# Fitting a minibinder to a deazaflavin-dependent oxidoreductase

The surface covered by the binder ran from a loop rich in proline and glycine, along a largely nonpolar helical stretch, to a region where methionines lay near polar and charged groups. It belonged to a bacterial deazaflavin-dependent oxidoreductase of the nitroreductase family, and the binder was an 83-residue minibinder. No affinity was measured: all structures and outcomes here were computed predictions.

Target sequence: METRLGLAMPELEIPPRGTRGTDPPGGALLQRLIKPLAGMMVSRYRKSKGPTPPVMMGFPTVLLTTVGARTGNEHTHVLGGFAEGGDRWLVVASKGGSATHPHWFINLCKNPDRVWLEIGSRKVKVSPTVLKGAERETAYAKVVAVAPRYGSYLTKTDREIPVIRLEPVTE

Starting binder: MKLTKPLKALLKIAKKQYDSLSEEEKRAYKEAEKEGALGAIIIDQNEDFPFIVYITKKGNVKARPVPDDPDEKSEVIEIYKNR

This is the structural model for those sequences.
């Protein structure tokens, strides 16, 4: 079954959450205060030019757009984005070592045919693969080599932090 | 100096967080203090990219990326103005 009409597209399996992880500082108070920041970062990113991802905070960044599982709304986030070669990109659902997955990862798994990546000024529809086993471990190590802070998250949570390969959609 | 209730709460959060910060995060905190911050909060448990939020002596709230490149100017985003 490969048709888009009249059939549900297969969801990706969502790995379990952890039982241990970090908590956001300041809870609801701080979240309300910083709420506008996410949109401002997306807007700032979109003012960048060229085919390569801008480097922010010492490593390359991308915009990831996913579709909300309940609402159908698009949600865009600035994330670390790591080239794998062959126009393939890795993103990591680290959420600072939280015990829970970020919402964008849940959305990506529930709507895997509605995912877009912006790499600098280039926007492309992508097909996600949630890496498993040795492939995941190898990919995670590549991320840590570029951005060492991702290594610290492994000690902060027992959640198997997802690594997602994003590949441009071929028609 | 007089700060509003929410700003005082943010400064308490910054003090509590400090002891749990990595060495790299403590350096970012100290850089914010050298820039005049009363306190700083590292936010890494968001849907997006990690950043530092700090409270100025005037009670404004500003944010920038963490870690910041010490040799390059980074844009500071003012997210709350205390006036």
């Amino acid at each position: 079954m490969e048709t888009r009409l009249g059939l549900a597209m297969p969801e990706l399996e969502i790995p379990p959450r952890g039982t241990r992880g970090t908590d956001p500082p300041g809870g609801a108070l701080l979240q309300r205060l910083i709420k506008p920041l996410a949109g401002m970062m997306v807007s700032r990113y979109r003012k960048s030019k060229g085919p390569t991802p801008p480097v922010m905070m010492g490593f390359p960044t991308v915009l990831l757009t996913t579709v909300g599982a309940r609402t159908g709304n698009e949600h865009t986030h600035v994330l670390g984005g790591f080239a794998e070669g062959g126009d393939r990109w890795l993103v990591v659902a680290s959420k600072g070592g939280s015990a829970t997955h970020p919402h964008w990862f849940i959305n990506l798994c529930k709507n895997p045919d509605r995912v877009w990546l912006e790499i600098g000024s280039r926007k492309v529809k992508v097909s996600p693969t949630v890496l498993k086993g040795a492939e995941r471990e190898t990919a995670y190590a590549k991320v840590v080599a570029v951005a060492p802070r991702y290594g610290s998250y492994l000690t902060k949570t027992d959640r198997e932090i997802p690594v997602i390969r994003l590949e441009p959609v071929t028609e | 100096m007089k700060l509003t209730k929410p700003l005082k709460a943010l400064l308490k959060i910054a003090k509590k967080q400090y002891d749990s910060l990595s060495e790299e995060e403590k350096r970012a905190y100290k850089e914010a203090e050298k820039e005049g911050a009363l306190g700083a909060i590292i936010i890494d448990q968001n849907e997006d990219f990690p950043f530092i939020v700090y409270i100025t002596k005037k009670g404004n709230v500003k944010a920038r990326p963490v870690p910041d490149d010490p040799d390059e100017k980074s844009e500071v985003i003012e997210i709350y103005k205390n006036r």

At the start, the binder's first helix and first strand lay against target Pro25 and Leu30, and its other strands gathered around target Leu37. A binder loop, Asp44 to Pro50, reached target Met57, His77 and Arg149. Each mutant was made from the best design so far, called the template, and compared with it.

## 1. A9E, I41V and V76P

Carrying A9E, I41V and V76P, the binder formed a stronger predicted interaction than the starting design. In its first helix, Ala9 had only grazed target Leu29, whereas Glu9 lay against target Gly27 and Leu29 and hydrogen-bonded to the backbone of Leu30. A carboxylate suits the exposed amides at the start of a helix, which may have helped here.

Binder Val41 kept target Leu30 but lost Pro25, and the backbone of binder Pro76 gained a hydrogen bond to target Arg44, which lost its salt bridge to binder Glu75. No swap could be credited alone, and all three entered the template.

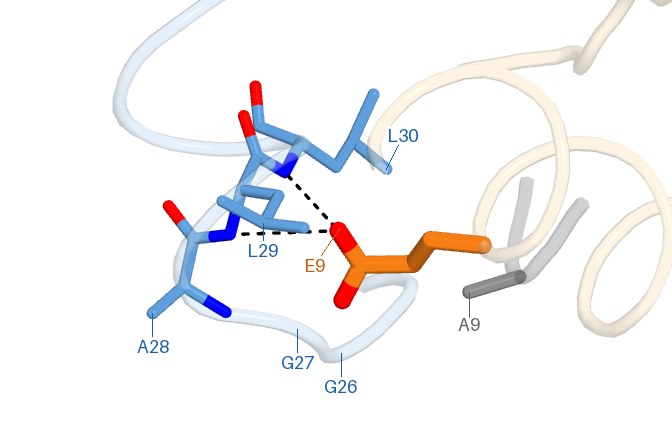
A9E near target Gly26 to Leu30, with the old side chain gray, the new one orange and target residues blue. Here and below, any dashes link polar atoms that lie close in one sampled model; the description keeps to bonds found in a majority of the models.

## 2. P6M, L10A and E47N

Given P6M, L10A and E47N, the binder was predicted to bind worse. Its Met6, like the proline, only skimmed the target, while Ala10 lost the leucine's contact with target Leu30. Binder residue 47 exchanged target His77 for Leu79, and binder Glu9 lost its hydrogen bond to target Leu30. Reduced nonpolar cover was a plausible cost, though it was not isolated. The template was kept.

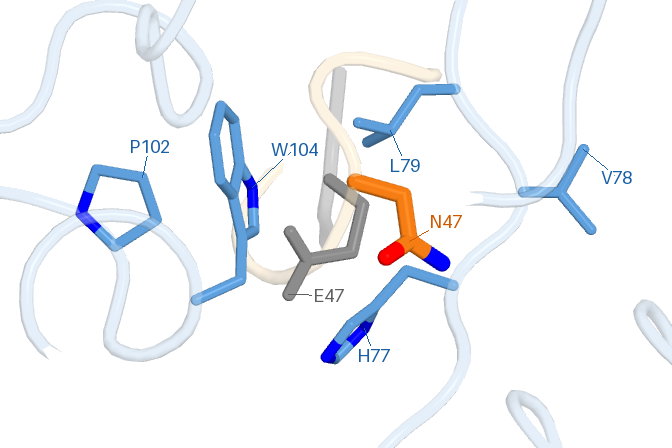
E47N with target His77, Val78, Leu79 and Trp104.

## 3. P65L

P65L was expected to improve binding. In the binder's third strand, Pro65 had touched target Met57, and Leu65 reached Met56 as well. Flexible methionines mould readily around aliphatic groups, so leucine's reach probably buried more of this patch. Elsewhere, binder Asp44 gained a salt bridge to target Arg149 and lost a hydrogen bond to target Tyr153. Leu65 was carried forward.

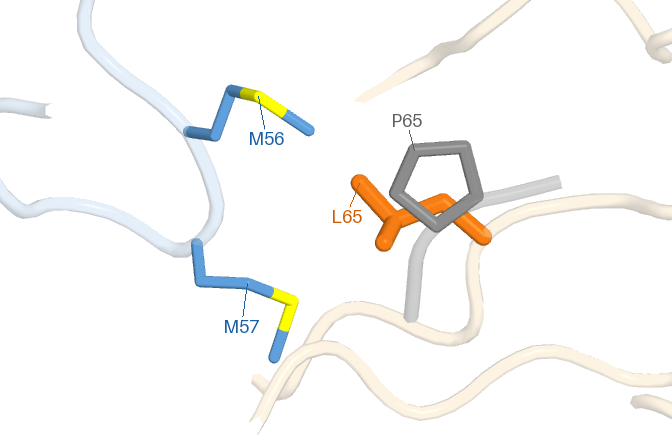
P65L beside target Met56 and Met57.

## 4. L3E

With L3E, the modelled binder held the target far less firmly. Leu3, in the binder's first helix, had merely brushed target Leu33, and Glu3 made no lasting contact. Yet binder Glu9 lost its hydrogen bonds to the backbone of target Leu29 and Leu30, suggesting that replacing a nonpolar side chain with a charge had unsettled the helix. The swap was dropped.

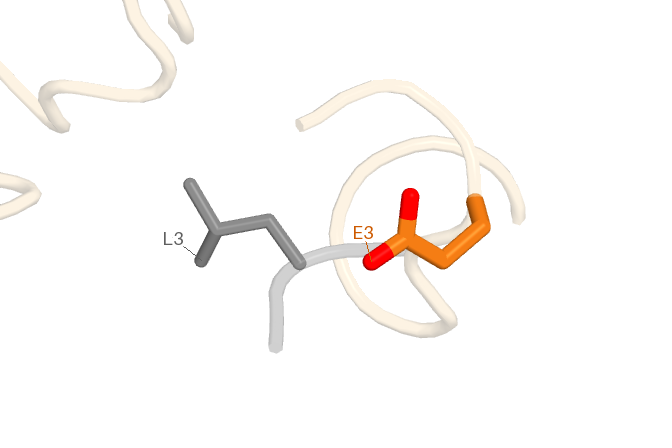
L3E, with the old binder laid onto the new pose and no target residue near enough to draw.

## 5. E9D, D68S and E72L

For E9D, D68S and E72L, the prediction was a large loss of affinity. Binder Asp9, a methylene shorter than glutamate, no longer bonded to the backbone of target Gly27, Leu29 and Leu30. In a binder loop, Ser68 gave up a salt bridge to target Arg149 and gained a backbone hydrogen bond with target Met57, while Leu72 lost the glutamate's bond to that methionine. Any of these polar losses could have mattered. The template stood.

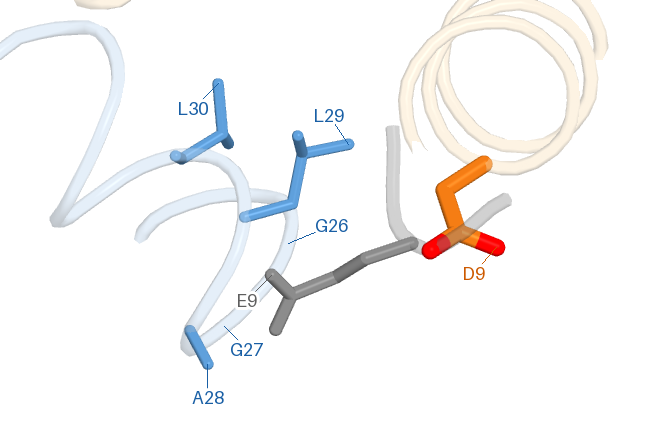
E9D near target Gly26 to Leu30.

## 6. I43V, E47N and I79L

Carrying I43V, E47N and I79L, the binder formed a weaker computed interaction than the template. Its smaller Val43 kept target Pro25 but lost Ile34, and its Leu79 shifted from target Pro36 to Ile34 and Leu37. Binder Asn47 traded a hydrogen bond to target Trp104 for one to the backbone of Val78. Although the asparagine touched more of the target's strand, the combination was not retained.

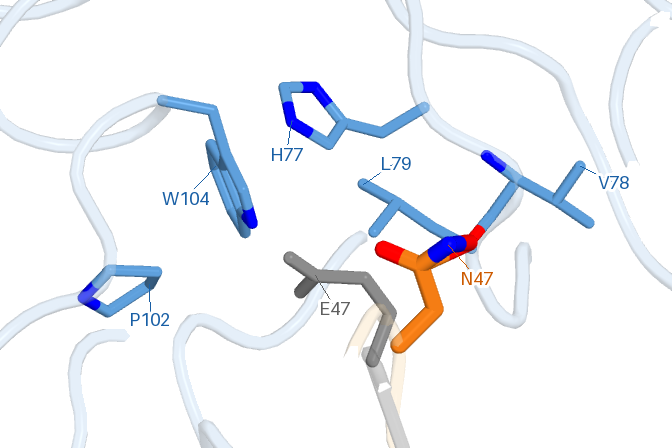
E47N among target His77, Val78, Leu79 and Trp104.

## 7. I13L, E47G and P50L

Once given I13L, E47G and P50L, the binder was predicted to bind far worse. Its Leu13 retained target Leu30 but left Pro25 and Gly26. Binder Gly47 lost target Leu79 and Trp104, bonding through its backbone to Gly96 and Tyr153 instead, while binder Leu50 kept the proline's partners. Adding glycine and removing proline may have loosened the loop, although the helix swap could also have contributed. None was kept.

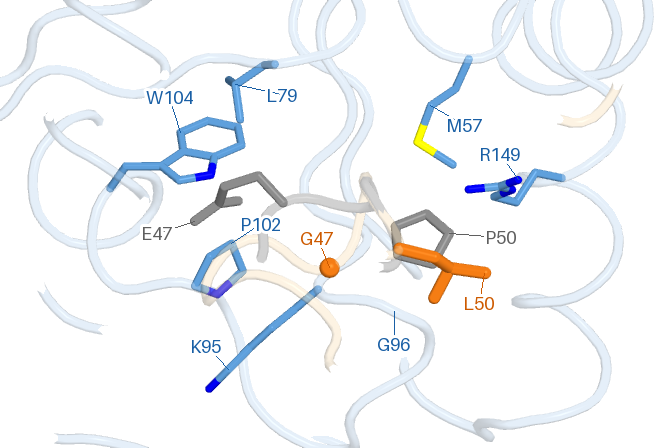
E47G and P50L with target Met57, Leu79, Gly96, Trp104 and Arg149.

## 8. N46I

N46I was expected to strengthen binding. In the binder's loop, Asn46 had hovered near target Leu37, Ala38 and Met41, whereas Ile46 settled against Leu37. These nonpolar side chains offered an amide no hydrogen bonds, so a hydrocarbon probably suited them better. Binder Ile43 also gained target Leu30, and the backbone of binder Asp48 bonded to target Tyr153, although binder Glu9 lost some contacts. This mutant became the template.

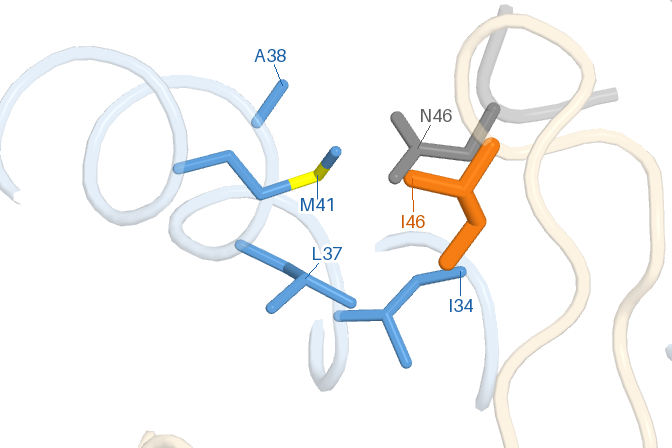
N46I beside target Ile34, Leu37, Ala38 and Met41.

## 9. M1V, P50F and E75R

With M1V, P50F and E75R, the binder's predicted hold was far weaker. Its Phe50 stayed against target Arg149 but exchanged Met57 for Tyr153. Binder Arg75 lost the backbone hydrogen bond to target Arg44, perhaps through repulsion between like charges, and binder Val1 lost only a marginal contact with target Leu33. The hydrogen bonds of binder Glu9 also disappeared. The causes could not be separated, and the template remained.

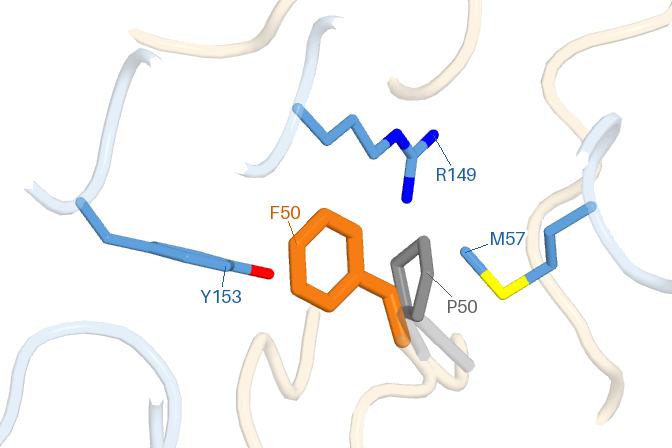
P50F with target Met57, Arg149 and Tyr153.

## 10. L65I

L65I sharply lowered the computed affinity. Binder Ile65 touched target Met56 and Met57 just as leucine had, and although binder Asp48 no longer rested on target Tyr153, the contacts did not explain so large a loss. Branching nearer the backbone may have fitted the methionines less well. Leu65 stayed.

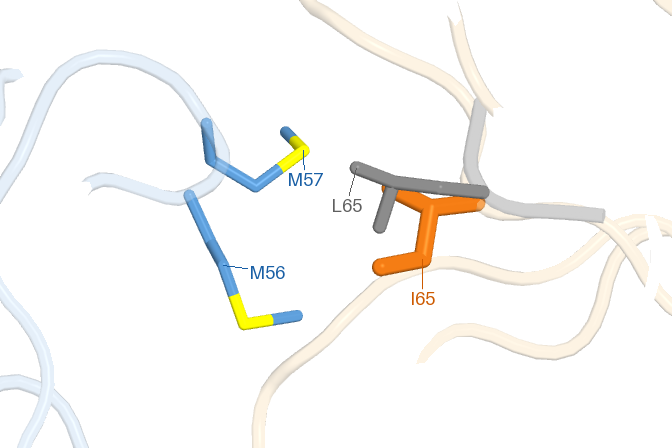
L65I beside target Met56 and Met57.

## 11. I79V

Carrying I79V, the binder formed a far weaker predicted interaction. Val79, in its fourth strand, still met target Pro36 and Leu37, but binder Val41 and Ile43 both lost target Leu30. The smaller side chain may have changed how the sheet sat on the target's helical stretch. A new salt bridge from binder Asp44 to target Lys156 apparently did not compensate, and the swap was discarded.

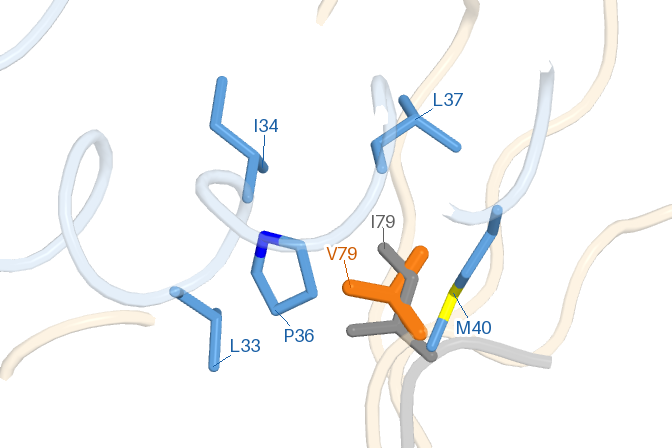
I79V with target Leu33, Ile34, Pro36, Leu37 and Met40.

## 12. P6V

Given P6V, the binder was expected to bind less well. In its first helix, Pro6 had scarcely reached target Leu33, whereas Val6 rested on Leu29. Meanwhile, binder Val41 lost target Leu30, and binder Ile79 exchanged target Pro36 for Ile34 and Met40. These mixed changes offered no clear explanation. The template kept its proline.

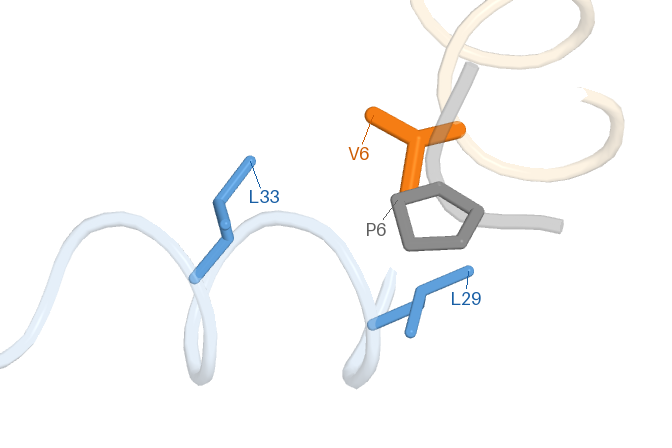
P6V near target Leu29 and Leu33.

## 13. E9D, I13Q and D48E

E9D, I13Q and D48E were expected to weaken binding greatly. Binder Asp9 again failed to bond to the target backbone, and binder Gln13 kept target Pro25 but lost Gly26. Binder Glu48 retained a hydrogen bond to target Ser94 but lost those to Lys95, Gly96 and Tyr153. Both acid swaps preserved charge, which suggested that reach mattered, though neither was tested alone. The template was unchanged.

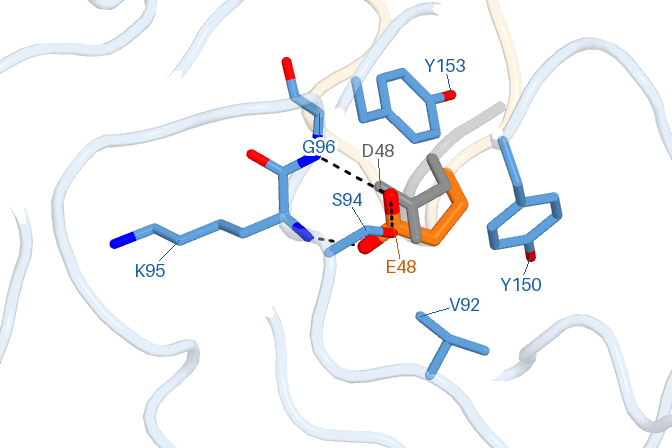
D48E with target Ser94, Lys95, Gly96, Tyr150 and Tyr153.

## 14. A63E

With A63E, the modelled binder held the target far less firmly. Ala63, in its third strand, had lain against target Leu37. The mutant could not be placed reliably on the target, so its contacts were unknown. A larger, charged side chain was presumably hard to accommodate against this nonpolar surface. Alanine was retained.

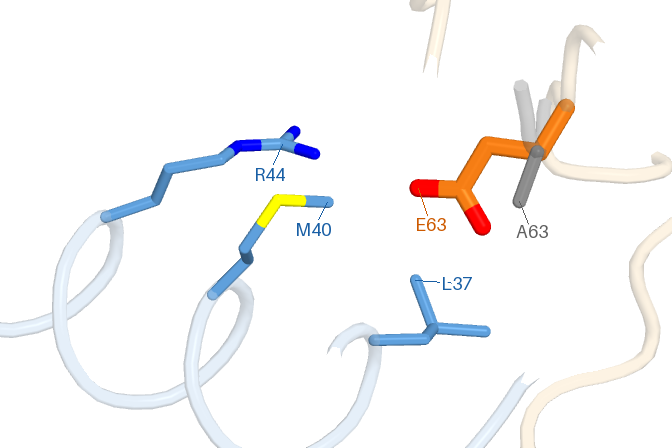
A63E with target Leu37, Met40 and Arg44.

## 15. I46M, F49Y and V53L

For I46M, F49Y and V53L, predicted affinity fell steeply. Binder Phe49 had nestled among target Met41, Met56, Met57, Phe59, Thr61, Val78 and Leu79; Tyr49 kept only Met41, Met57 and Val78. Binder Met46 moved from target Leu37 to Ile34 and Ala38, while binder Leu53 stayed on Ile34. A hydroxyl may have been costly in the ring's mostly nonpolar pocket, but the other swaps could have shared the blame. All were dropped.

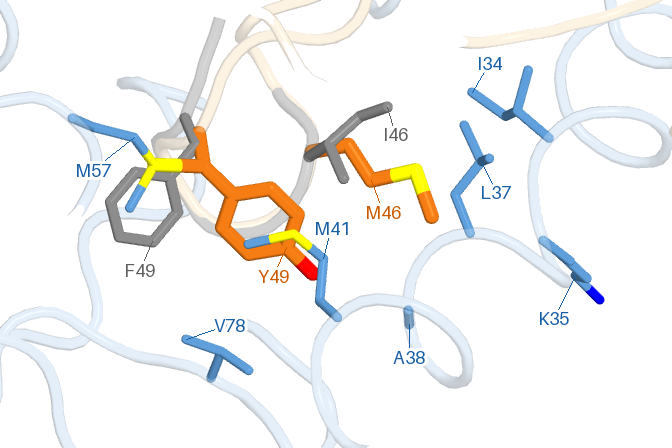
F49Y and I46M with target Ile34, Leu37, Ala38, Met41, Met57 and Val78.

## 16. E47S

Carrying E47S, the binder formed a weaker computed interaction. Its Glu47 had lain against target His77 and hydrogen-bonded to it, whereas Ser47 bonded to the backbone of target Val78. Glutamate's partners had varied between templates, so its advantage may have lain in length or charge more than in one bond. That reading also fitted the mutants containing asparagine or glycine here. Glu47 stayed.

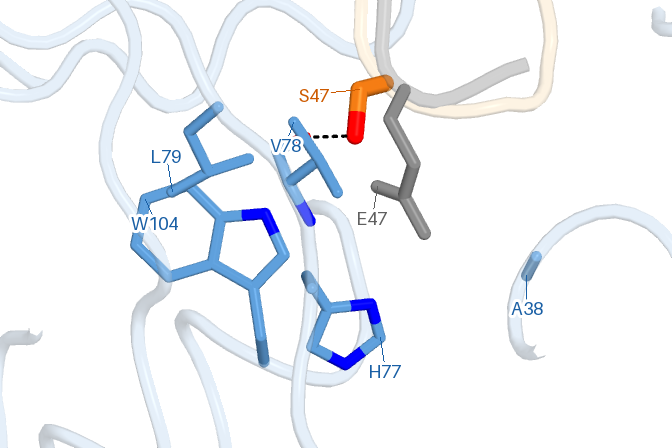
E47S near target His77, Val78, Leu79 and Trp104.

## 17. E9D, F49L and V61E

Given E9D, F49L and V61E, the binder was predicted to bind far worse. Its Asp9 made no lasting contact, and its Leu49 reached only target Met57 and Val78, probably underfilling the pocket. In the binder's third strand, Glu61 kept target Leu33 and added a salt bridge to Arg32, which did not rescue the combination. The template was kept.

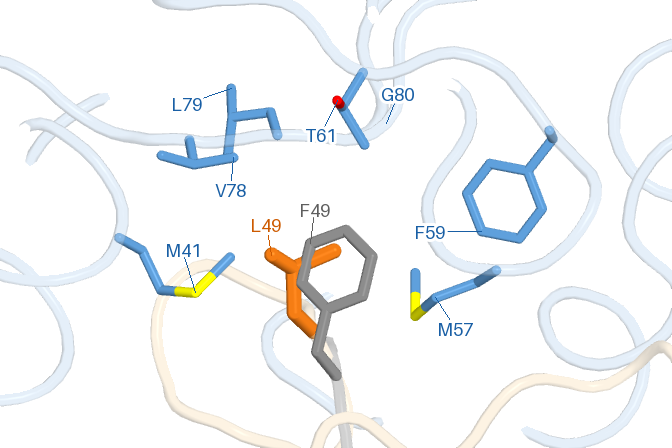
F49L among target Met41, Met57, Phe59, Thr61, Val78 and Leu79.

## What the target favored

The best design was mutant 8, which carried A9E, I41V, N46I, P65L and V76P. It was predicted to bind far better than the start, and its interface was modelled with confidence.

Final binder: MKLTKPLKELLKIAKKQYDSLSEEEKRAYKEAEKEGALGAVIIDQIEDFPFIVYITKKGNVKARLVPDDPDEKSEPIEIYKNR

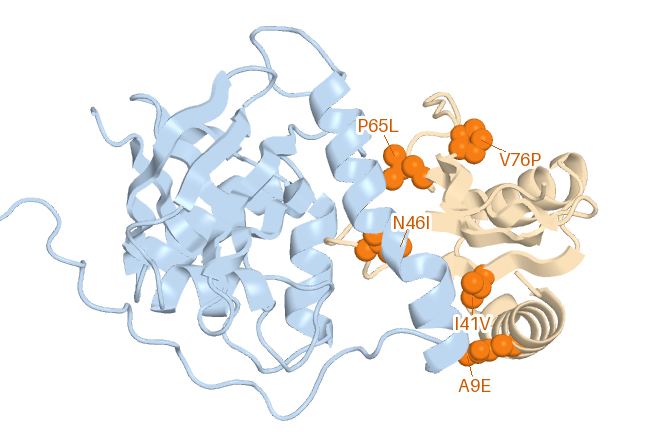
The final complex, with the target pale blue, the binder pale orange and side chains that differ from the start as orange spheres.

The predictions favored closely fitted nonpolar side chains along the target's helical stretch and methionine patch. Single swaps in the binder supported isoleucine at 46 and 79 and alanine at 63, all against target Leu37, and leucine at 65 against target Met56 and Met57. Combined swaps pointed less directly to binder Phe49 in its pocket, Pro50 beside it, and Leu10, Ile13 and Ile43 over the target surface from Pro25 to Ile34.

The favored polar contacts came from acids of suitable length: binder Glu9 at the backbone of target Gly27 and Leu30, binder Glu47 near target His77, and binder Asp48 at target Ser94 to Gly96. Of these, only position 47 was tested alone.

The predictions disfavored glutamate at binder positions 3 and 63, valine in place of binder Pro6, and mutants that resized those acids or altered Phe49. Even the conservative L65I and I79V carried large predicted costs while keeping their target neighbors, so side-chain shape appeared to matter alongside nonpolar character.